Reworking a Nanobody Against NrdH-Redoxin, Round by Round

The target is NrdH-redoxin from Bacillaceae, and the binder is a nanobody, a single antibody domain whose residues are numbered here straight along the chain.

Target sequence: MKIELFTQDGCPPCEFLKNYLKEMNASYIEYNVSKDETAKKRMMFELDSFSTPTLIIDDEIIRGVQMEQIDAALQKR

Starting nanobody: QVQLQESGGGLVQPGGSLRLSCIASGRTDSINLMGWFRQVPGKERTFVSGIYLDDGTTYYVNSVKGRFTISRDRAKNTVYLQMNSLKPEDTAVYYCAANDKGTGEQYWGQGTQVTVSS

Every structure and every outcome below was computed, and no experiment stands behind any of them.

The first round made three mutations to the starting design, which served as the first reference: methionine in place of Leu33, tyrosine in place of Lys101 and arginine in place of Gln106. Leu33, in the first binding loop (CDR1), packed on the target's Met44 and Phe50. Lys101, in the third loop (CDR3), lay against the target's Gln8, Gly10 and Cys11. Gln106, at the far end of CDR3, packed on the target's Phe50 and Ser51 and hydrogen-bonded to both. Our calculations indicated that this trio strongly disfavored complex formation with the target, so the reference stayed as it was. The model could not place the variant reliably, so there are no new contacts to read. One possible reason is that tyrosine gave up the positive charge of Lys101 beside a largely polar stretch of the target.

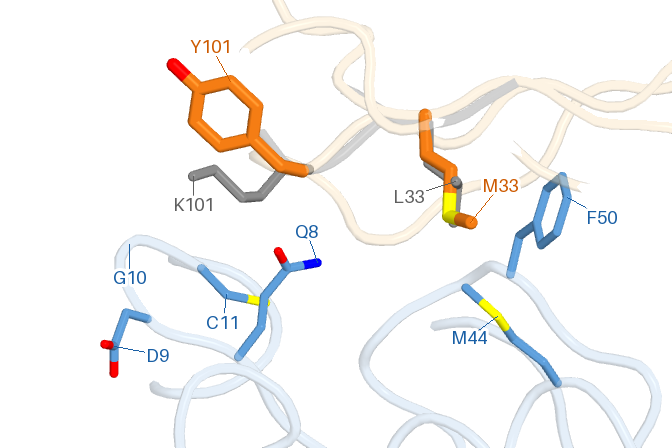
Tyrosine in place of Lys101 and methionine in place of Leu33, laid onto the earlier design's pose, with the old side chains in gray, the new ones in orange and the target's residues, including Gln8, Gly10, Met44 and Phe50, in blue. These views use one predicted model apiece and draw its polar contacts as dashes; only those that persist from model to model count as bonds in the text.

The second round again began from the starting design, with phenylalanine in place of Asp29, arginine in place of Lys101 and glutamate in place of Gln106. Asp29, in CDR1, had no steady contact with the target; the other two residues made the contacts just described. With these mutations, binding was predicted to come out stronger than for the reference, and all three were carried forward. Arg101 kept its packing on the target's Gln8 and Gly10 but lost Cys11. Glu106 still packed on Phe50 and Ser51 and kept a hydrogen bond to Ser51, while the bonds to the target's backbone disappeared. Phe37, in the framework, no longer packed on the target's Ser49. The contacts thinned slightly, so they do not explain the gain. It is worth noticing only that arginine preserved the positive charge at 101.

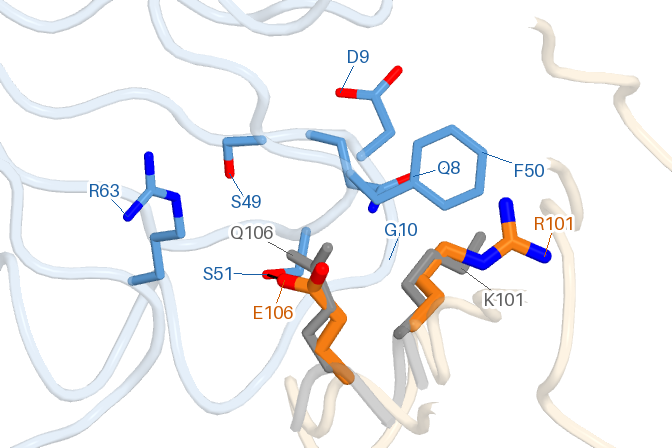
Arginine in place of Lys101 and glutamate in place of Gln106, near the target's Gln8, Gly10, Phe50 and Ser51.

The third round tried phenylalanine in place of Tyr52, tyrosine in place of Arg101 and tyrosine in place of Thr103. Tyr52, in the second loop (CDR2), packed on the target's Lys40 and Met44. Arg101 packed on Gln8 and Gly10, and Thr103 came only just within reach of the target's Pro13. Following these changes, the modelled complex showed badly impaired binding, and the reference was kept. No trustworthy placement came out of the model. The loss of charge at 101 may again have contributed, though the three mutations cannot be separated.

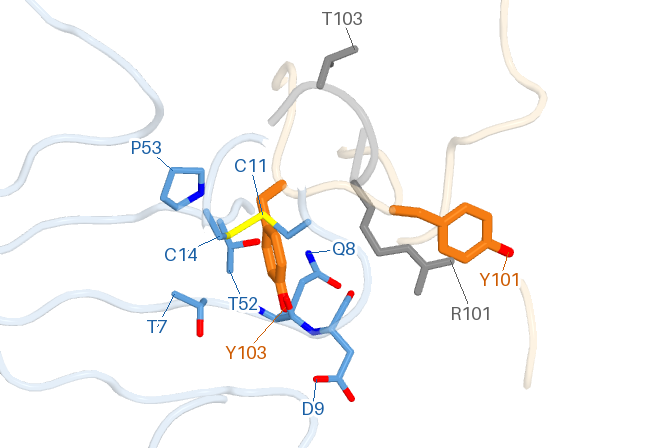
Tyrosine in place of Arg101 and tyrosine in place of Thr103, laid onto the earlier design's pose near the target's Gln8, Asp9, Cys11 and Pro53.

The fourth round put isoleucine in place of Leu33, leucine in place of Gly102 and tyrosine in place of Thr103. Leu33 packed on the target's Met44 and Phe50, while Gly102 and Thr103, neighbors in CDR3, merely grazed the target around Pro12 and Pro13. After these mutations, the binder was predicted to bind tighter, and all three joined the reference. Ile33 kept Phe50 but let go of Met44, and Tyr59, in CDR2, stopped packing on the target's Phe45. Leu102 now packed on Pro12, whereas Tyr103 still made only marginal contact with Pro13. A likely contribution is that leucine offered Pro12 a nonpolar side chain where glycine had none.

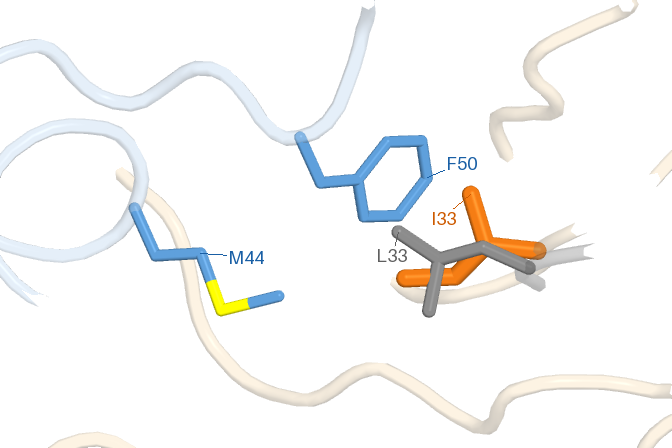
Isoleucine in place of Leu33, beside the target's Met44 and Phe50.

In the fifth round the mutations were serine in place of Asp55, alanine in place of Thr57 and valine in place of Glu105. The first two sit in CDR2 and the third in CDR3, and none of the original residues held a steady contact with the target. With all three made, the binder was predicted to bind the target about equally well, so the reference did not change. The new residues made no steady contact either, which fits the flat result.

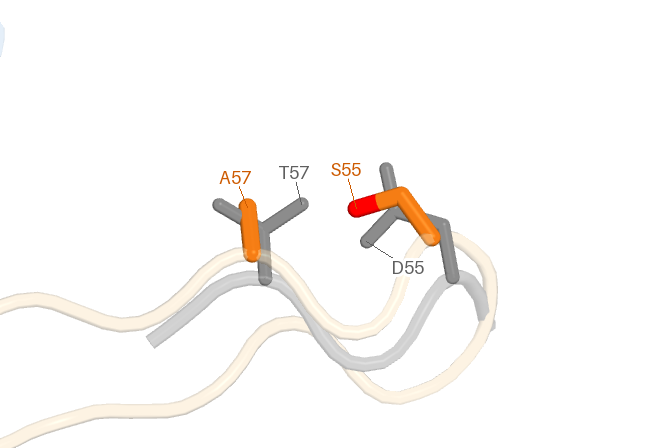
Serine in place of Asp55 and alanine in place of Thr57, with no target residue close enough to be drawn.

The sixth round combined tryptophan in place of Ile33, leucine in place of Asn99 and lysine in place of Gly104. Ile33 packed on the target's Phe50. Asn99, in CDR3, packed on Phe50 and Ser51 and hydrogen-bonded to the target's Gln8 and to the backbone of Thr52. Gly104 was only loosely near Pro13, Thr52 and Gly64. Our calculations indicated that the trio strongly disfavored complex formation with the target, and the reference stood. The model gave no dependable placement. Part of the cause may be that leucine's side chain cannot form the hydrogen bonds that Asn99 made.

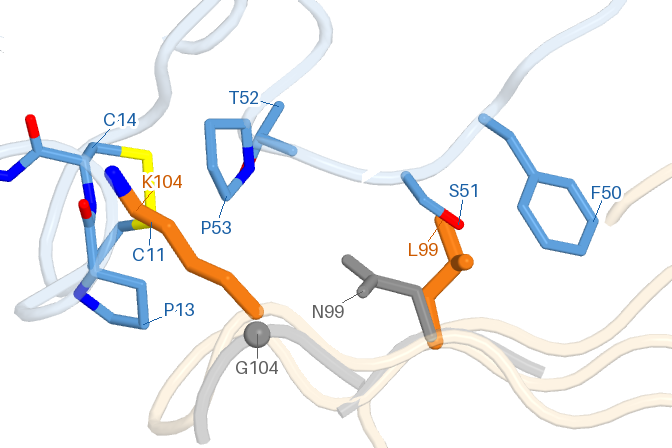
Leucine in place of Asn99 and lysine in place of Gly104, laid onto the earlier design's pose near the target's Pro13, Phe50, Ser51 and Thr52.

The seventh round brought alanine in place of Ile33, leucine in place of Gly50 and phenylalanine in place of Asn99. Ile33 and Asn99 had the contacts given above, and Gly50, in CDR2, had no steady one. With these changes, binding was predicted to come out far weaker than for the reference, which was retained. This time the complex could be modelled, but the pose shifted. Ala33 hardly met Phe50, Leu50 gained packing on the target's Met44 and Phe50, and Phe99 packed on Phe50 and Ser51 without any hydrogen bond. In the framework, Phe37 and Thr46 lost their packing on the target's Asp48, and Phe47 lost its backbone hydrogen bond to it. The extra nonpolar contact apparently did not make up for the polar contacts lost.

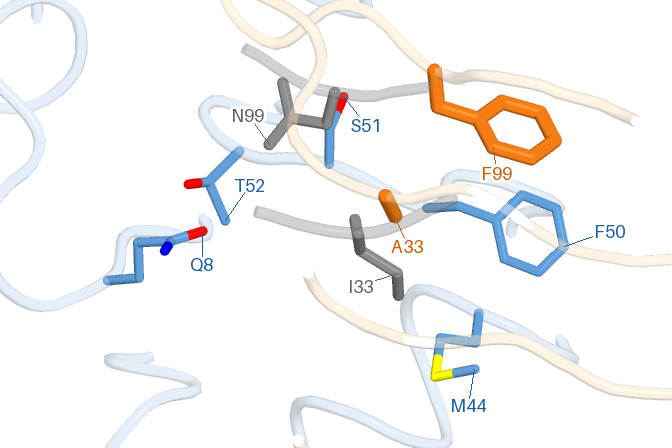
Phenylalanine in place of Asn99 and alanine in place of Ile33, near the target's Gln8, Met44, Phe50 and Thr52.

The eighth round used valine in place of Tyr59, proline in place of Asn99 and isoleucine in place of Arg101. Tyr59 packed on the target's Glu37, Lys40 and Met44 and hydrogen-bonded to Glu37 and Lys40. Asn99 bonded to Gln8 and the backbone of Thr52, and Arg101 packed on Gln8 and Gly10 with a hydrogen bond to the backbone of Gly10. Following these mutations, the predicted complex showed severely impaired binding, and nothing was carried forward. The variant had no reliable pose. All three new side chains are nonpolar and unable to replace those hydrogen bonds, which is a plausible reason for the drop.

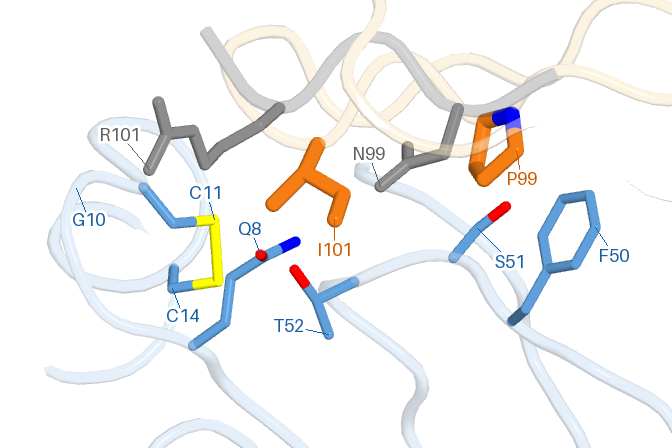
Isoleucine in place of Arg101 and proline in place of Asn99, laid onto the earlier design's pose near the target's Gln8, Gly10, Phe50 and Thr52.

The ninth round placed phenylalanine in place of Gly35, isoleucine in place of Tyr59 and glycine in place of Ala98. Gly35, in CDR1, and Ala98, in CDR3, each came only marginally close to the target's Phe50, while Tyr59 held its contacts with Glu37, Lys40 and Met44. After these mutations, the binder was predicted to bind much more loosely, and the reference remained. Again the model settled on no clear placement. Isoleucine has no hydroxyl with which to keep the hydrogen bonds of Tyr59, and that may be part of the answer.

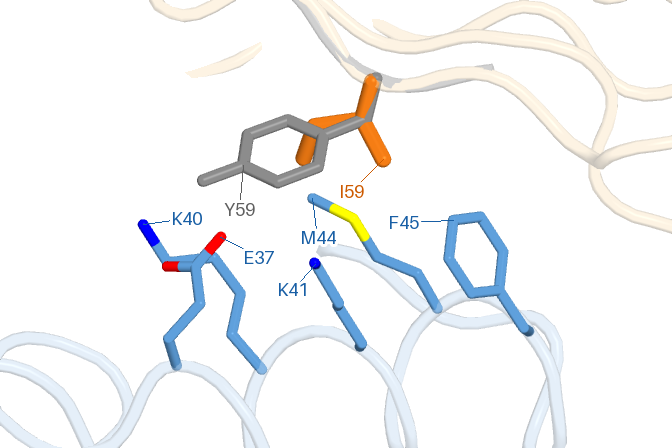
Isoleucine in place of Tyr59, laid onto the earlier design's pose near the target's Glu37, Lys40, Met44 and Phe45.

The tenth round made glutamate in place of Ile33, serine in place of Thr57 and phenylalanine in place of Leu102. Ile33 packed on the target's Phe50, Thr57 touched nothing steadily, and Leu102 packed on Pro12. With these changes, the binder was predicted to bind the target much worse, so the reference held. Glu33 still packed on Phe50 and Phe102 still packed on Pro12. Val61, in CDR2, gained packing on the target's Phe45, but Tyr52 lost Met44 and Asn99 lost its hydrogen bond to Gln8. A probable factor is the negative charge that Glu33 set against the nonpolar ring of Phe50.

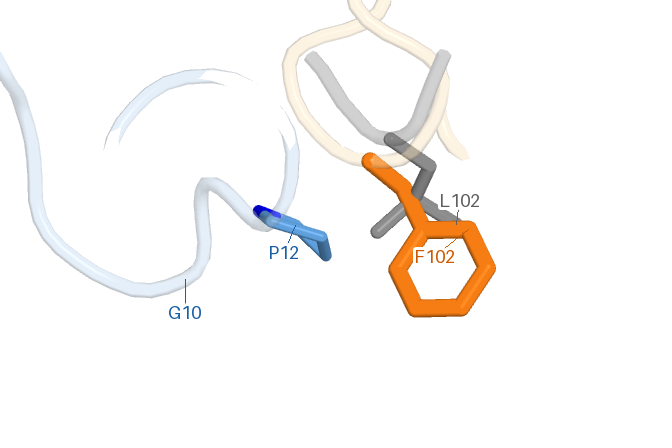
Phenylalanine in place of Leu102, beside the target's Gly10 and Pro12.

The eleventh round had phenylalanine in place of Tyr52, tyrosine in place of Arg101 and phenylalanine in place of Tyr103. Tyr52 packed on the target's Lys40 and Met44, Arg101 on Gln8 and Gly10, and Tyr103 just reached Pro13. Our calculations indicated that the set strongly disfavored complex formation with the target, and the reference was left alone. The model offered no pose worth interpreting. The first two mutations had also appeared together in the third round, with a similar result; loss of the arginine's charge and hydrogen bond is one candidate cause.

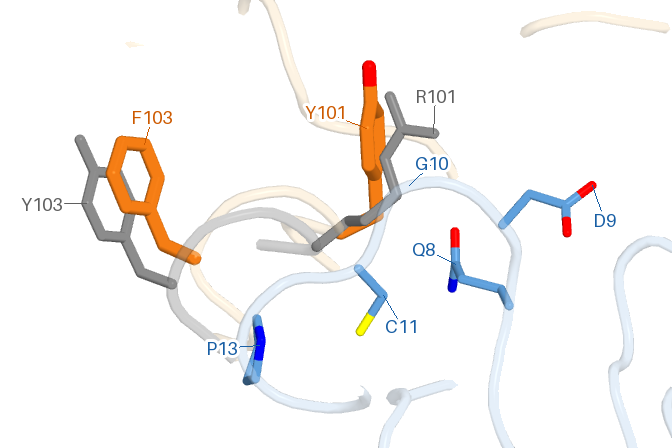
Tyrosine in place of Arg101 and phenylalanine in place of Tyr103, near the target's Gln8, Gly10, Cys11 and Pro13.

The twelfth round was chemically gentle: leucine in place of Ile33, lysine in place of Arg101 and methionine in place of Leu102. The old residues packed on the target's Phe50, on Gln8 and Gly10, and on Pro12, respectively. With these mutations, binding was nevertheless predicted to come out far weaker than for the reference, which was kept. Leu33 touched both Met44 and Phe50, and Met102 stayed on Pro12. Lys101 still packed on Gln8 and Gly10, but its hydrogen bond went to the backbone of Asp9 instead of Gly10. Tyr59 even regained Phe45. These contacts do not account for so large a drop.

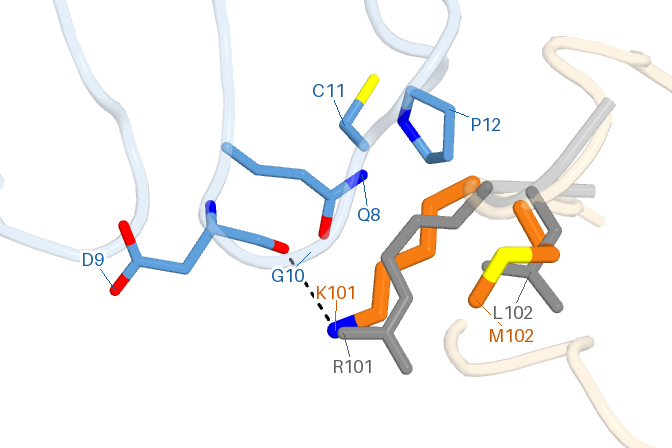
Lysine in place of Arg101 and methionine in place of Leu102, near the target's Asp9, Gly10 and Pro12.

The thirteenth round introduced valine in place of Arg101, glutamine in place of Gly104 and glutamine in place of Glu106. Arg101 had its packing and hydrogen bond at Gln8 and Gly10, Gly104 had only faint contacts, and Glu106 packed on and hydrogen-bonded to the target's Ser51. Following these changes, the predicted complex showed strongly impaired binding, and none was adopted. Val101 touched only Gln8. Gln104 packed on Pro13, and Gln106 packed on Phe50 and Ser51 while keeping its bond to Ser51. Tyr59 gained Phe45 but lost its hydrogen bond to Lys40, and Asn99 lost the one to Gln8. Valine, short and uncharged, was probably a poor stand-in for arginine.

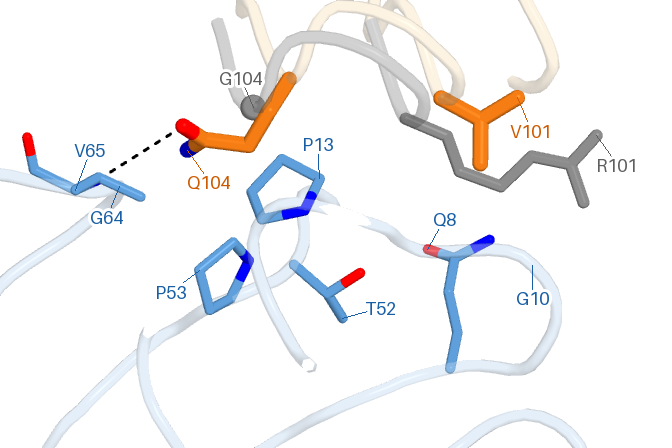
Valine in place of Arg101 and glutamine in place of Gly104, near the target's Gln8, Gly10, Pro13 and Thr52.

The fourteenth round set glutamate in place of Asn99, phenylalanine in place of Arg101 and arginine in place of Glu106. These residues supplied CDR3's hydrogen bonds to the target's Gln8, Gly10, Ser51 and Thr52. After the mutations, the binder was predicted to bind far more loosely, and the reference was unchanged. No dependable pose emerged. The mutations altered the charge at all three positions, which may have upset this polar part of the interface.

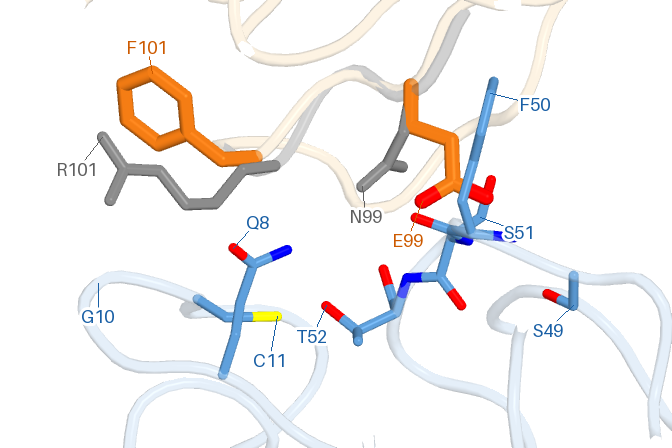
Glutamate in place of Asn99 and phenylalanine in place of Arg101, laid onto the earlier design's pose near the target's Gln8, Gly10, Phe50 and Thr52.

The fifteenth round tested asparagine in place of Gly35, phenylalanine in place of Tyr52 and serine in place of Arg101. Gly35 sat at the margin of the target's Phe50, Tyr52 packed on Lys40 and Met44, and Arg101 packed on Gln8 and Gly10. With these made, the binder was predicted to bind the target much worse, and the reference stayed. The model again found no firm placement. Serine is much shorter than arginine and carries no charge, so it may have left the Gln8 and Gly10 region poorly served.

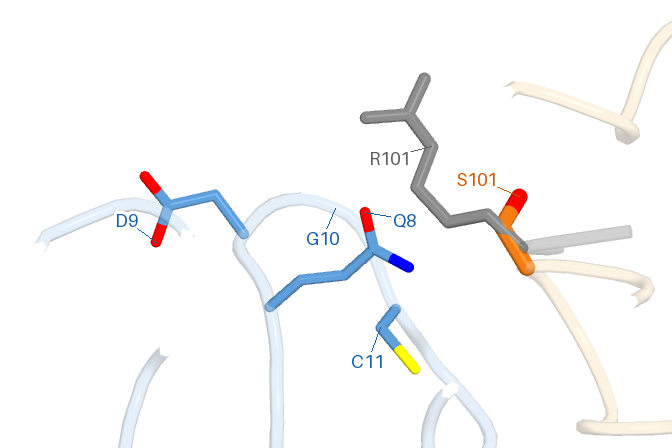
Serine in place of Arg101, laid onto the earlier design's pose near the target's Gln8, Asp9, Gly10 and Cys11.

The sixteenth round paired serine in place of Tyr52 with valine in place of Leu102 and phenylalanine in place of Tyr103. Tyr52 packed on the target's Lys40 and Met44, Leu102 on Pro12, and Tyr103 lay at the edge of Pro13. Our calculations indicated that the three together disfavored complex formation with the target, a clear loss though not among the steepest, and the reference was kept. Ser52 only skimmed Lys40, Val102 made faint contact with Gly10, Pro12 and Pro13, and Phe103 stayed marginal. Tyr59 gained Phe45 and Arg101 gained a hydrogen bond to Gln8, while Asn99 lost its own. The smaller side chains at 52 and 102 probably gave up useful packing.

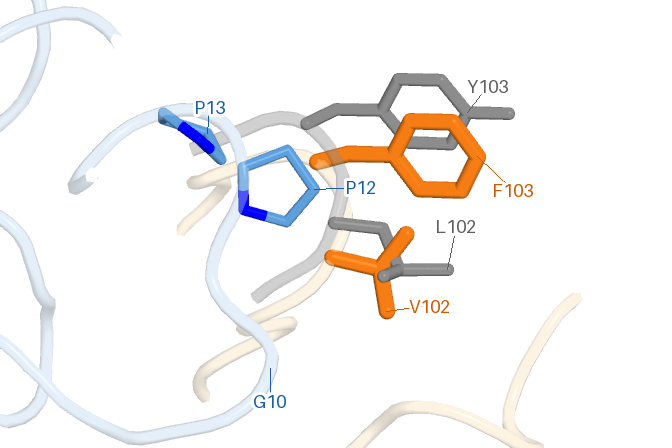
Valine in place of Leu102 and phenylalanine in place of Tyr103, near the target's Gly10, Pro12 and Pro13.

That was the last round, and the best design overall is the reference set in the fourth. It differs from the start by Phe29, Ile33, Arg101, Leu102, Tyr103 and Glu106. It is predicted to bind far better than the starting nanobody, through an interface modelled with moderate confidence.

Best design: QVQLQESGGGLVQPGGSLRLSCIASGRTFSINIMGWFRQVPGKERTFVSGIYLDDGTTYYVNSVKGRFTISRDRAKNTVYLQMNSLKPEDTAVYYCAANDRLYGEEYWGQGTQVTVSS

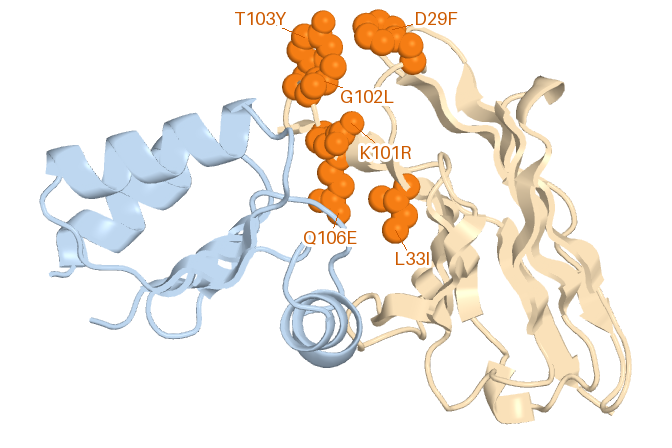
The whole modelled complex, with the target in pale blue, the nanobody in pale orange and the side chains that differ from the start shown as orange spheres.

What does this target want from a binder? Mutations always came in threes, so no position was judged alone, and what follows is only what the predictions favor. At 101 they favor a long, positively charged side chain, arginine above all, facing the target's Gln8 and Gly10; tyrosine, phenylalanine, isoleucine, valine and serine all appeared in losing sets, as did a return to lysine. At 99 they favor asparagine, which can hydrogen-bond to Gln8 and the backbone of Thr52 while packing on Phe50; leucine, phenylalanine, proline and glutamate all fared badly. In CDR2, they favor tyrosine at 59, for its hydrogen bonds to Glu37 and Lys40, and tyrosine at 52, packed on Lys40 and Met44.

Against the target's Phe50, position 33 seems to want a mid-sized nonpolar residue, with isoleucine in the best design; tryptophan, alanine and glutamate fell in losing sets, and so did leucine. Leucine at 102 suits Pro12, and glutamate at 106 suits Ser51, where arginine failed in both sets that carried it. Glycine at 35 and 104 is best left alone, since every set that replaced either one lost. Positions 55, 57 and 105 look tolerant, having changed together at no predicted cost. The broad habit to avoid is trading the polar side chains around Gln8, Gly10 and Thr52 for greasy ones: even where that added nonpolar contact, predicted binding fell.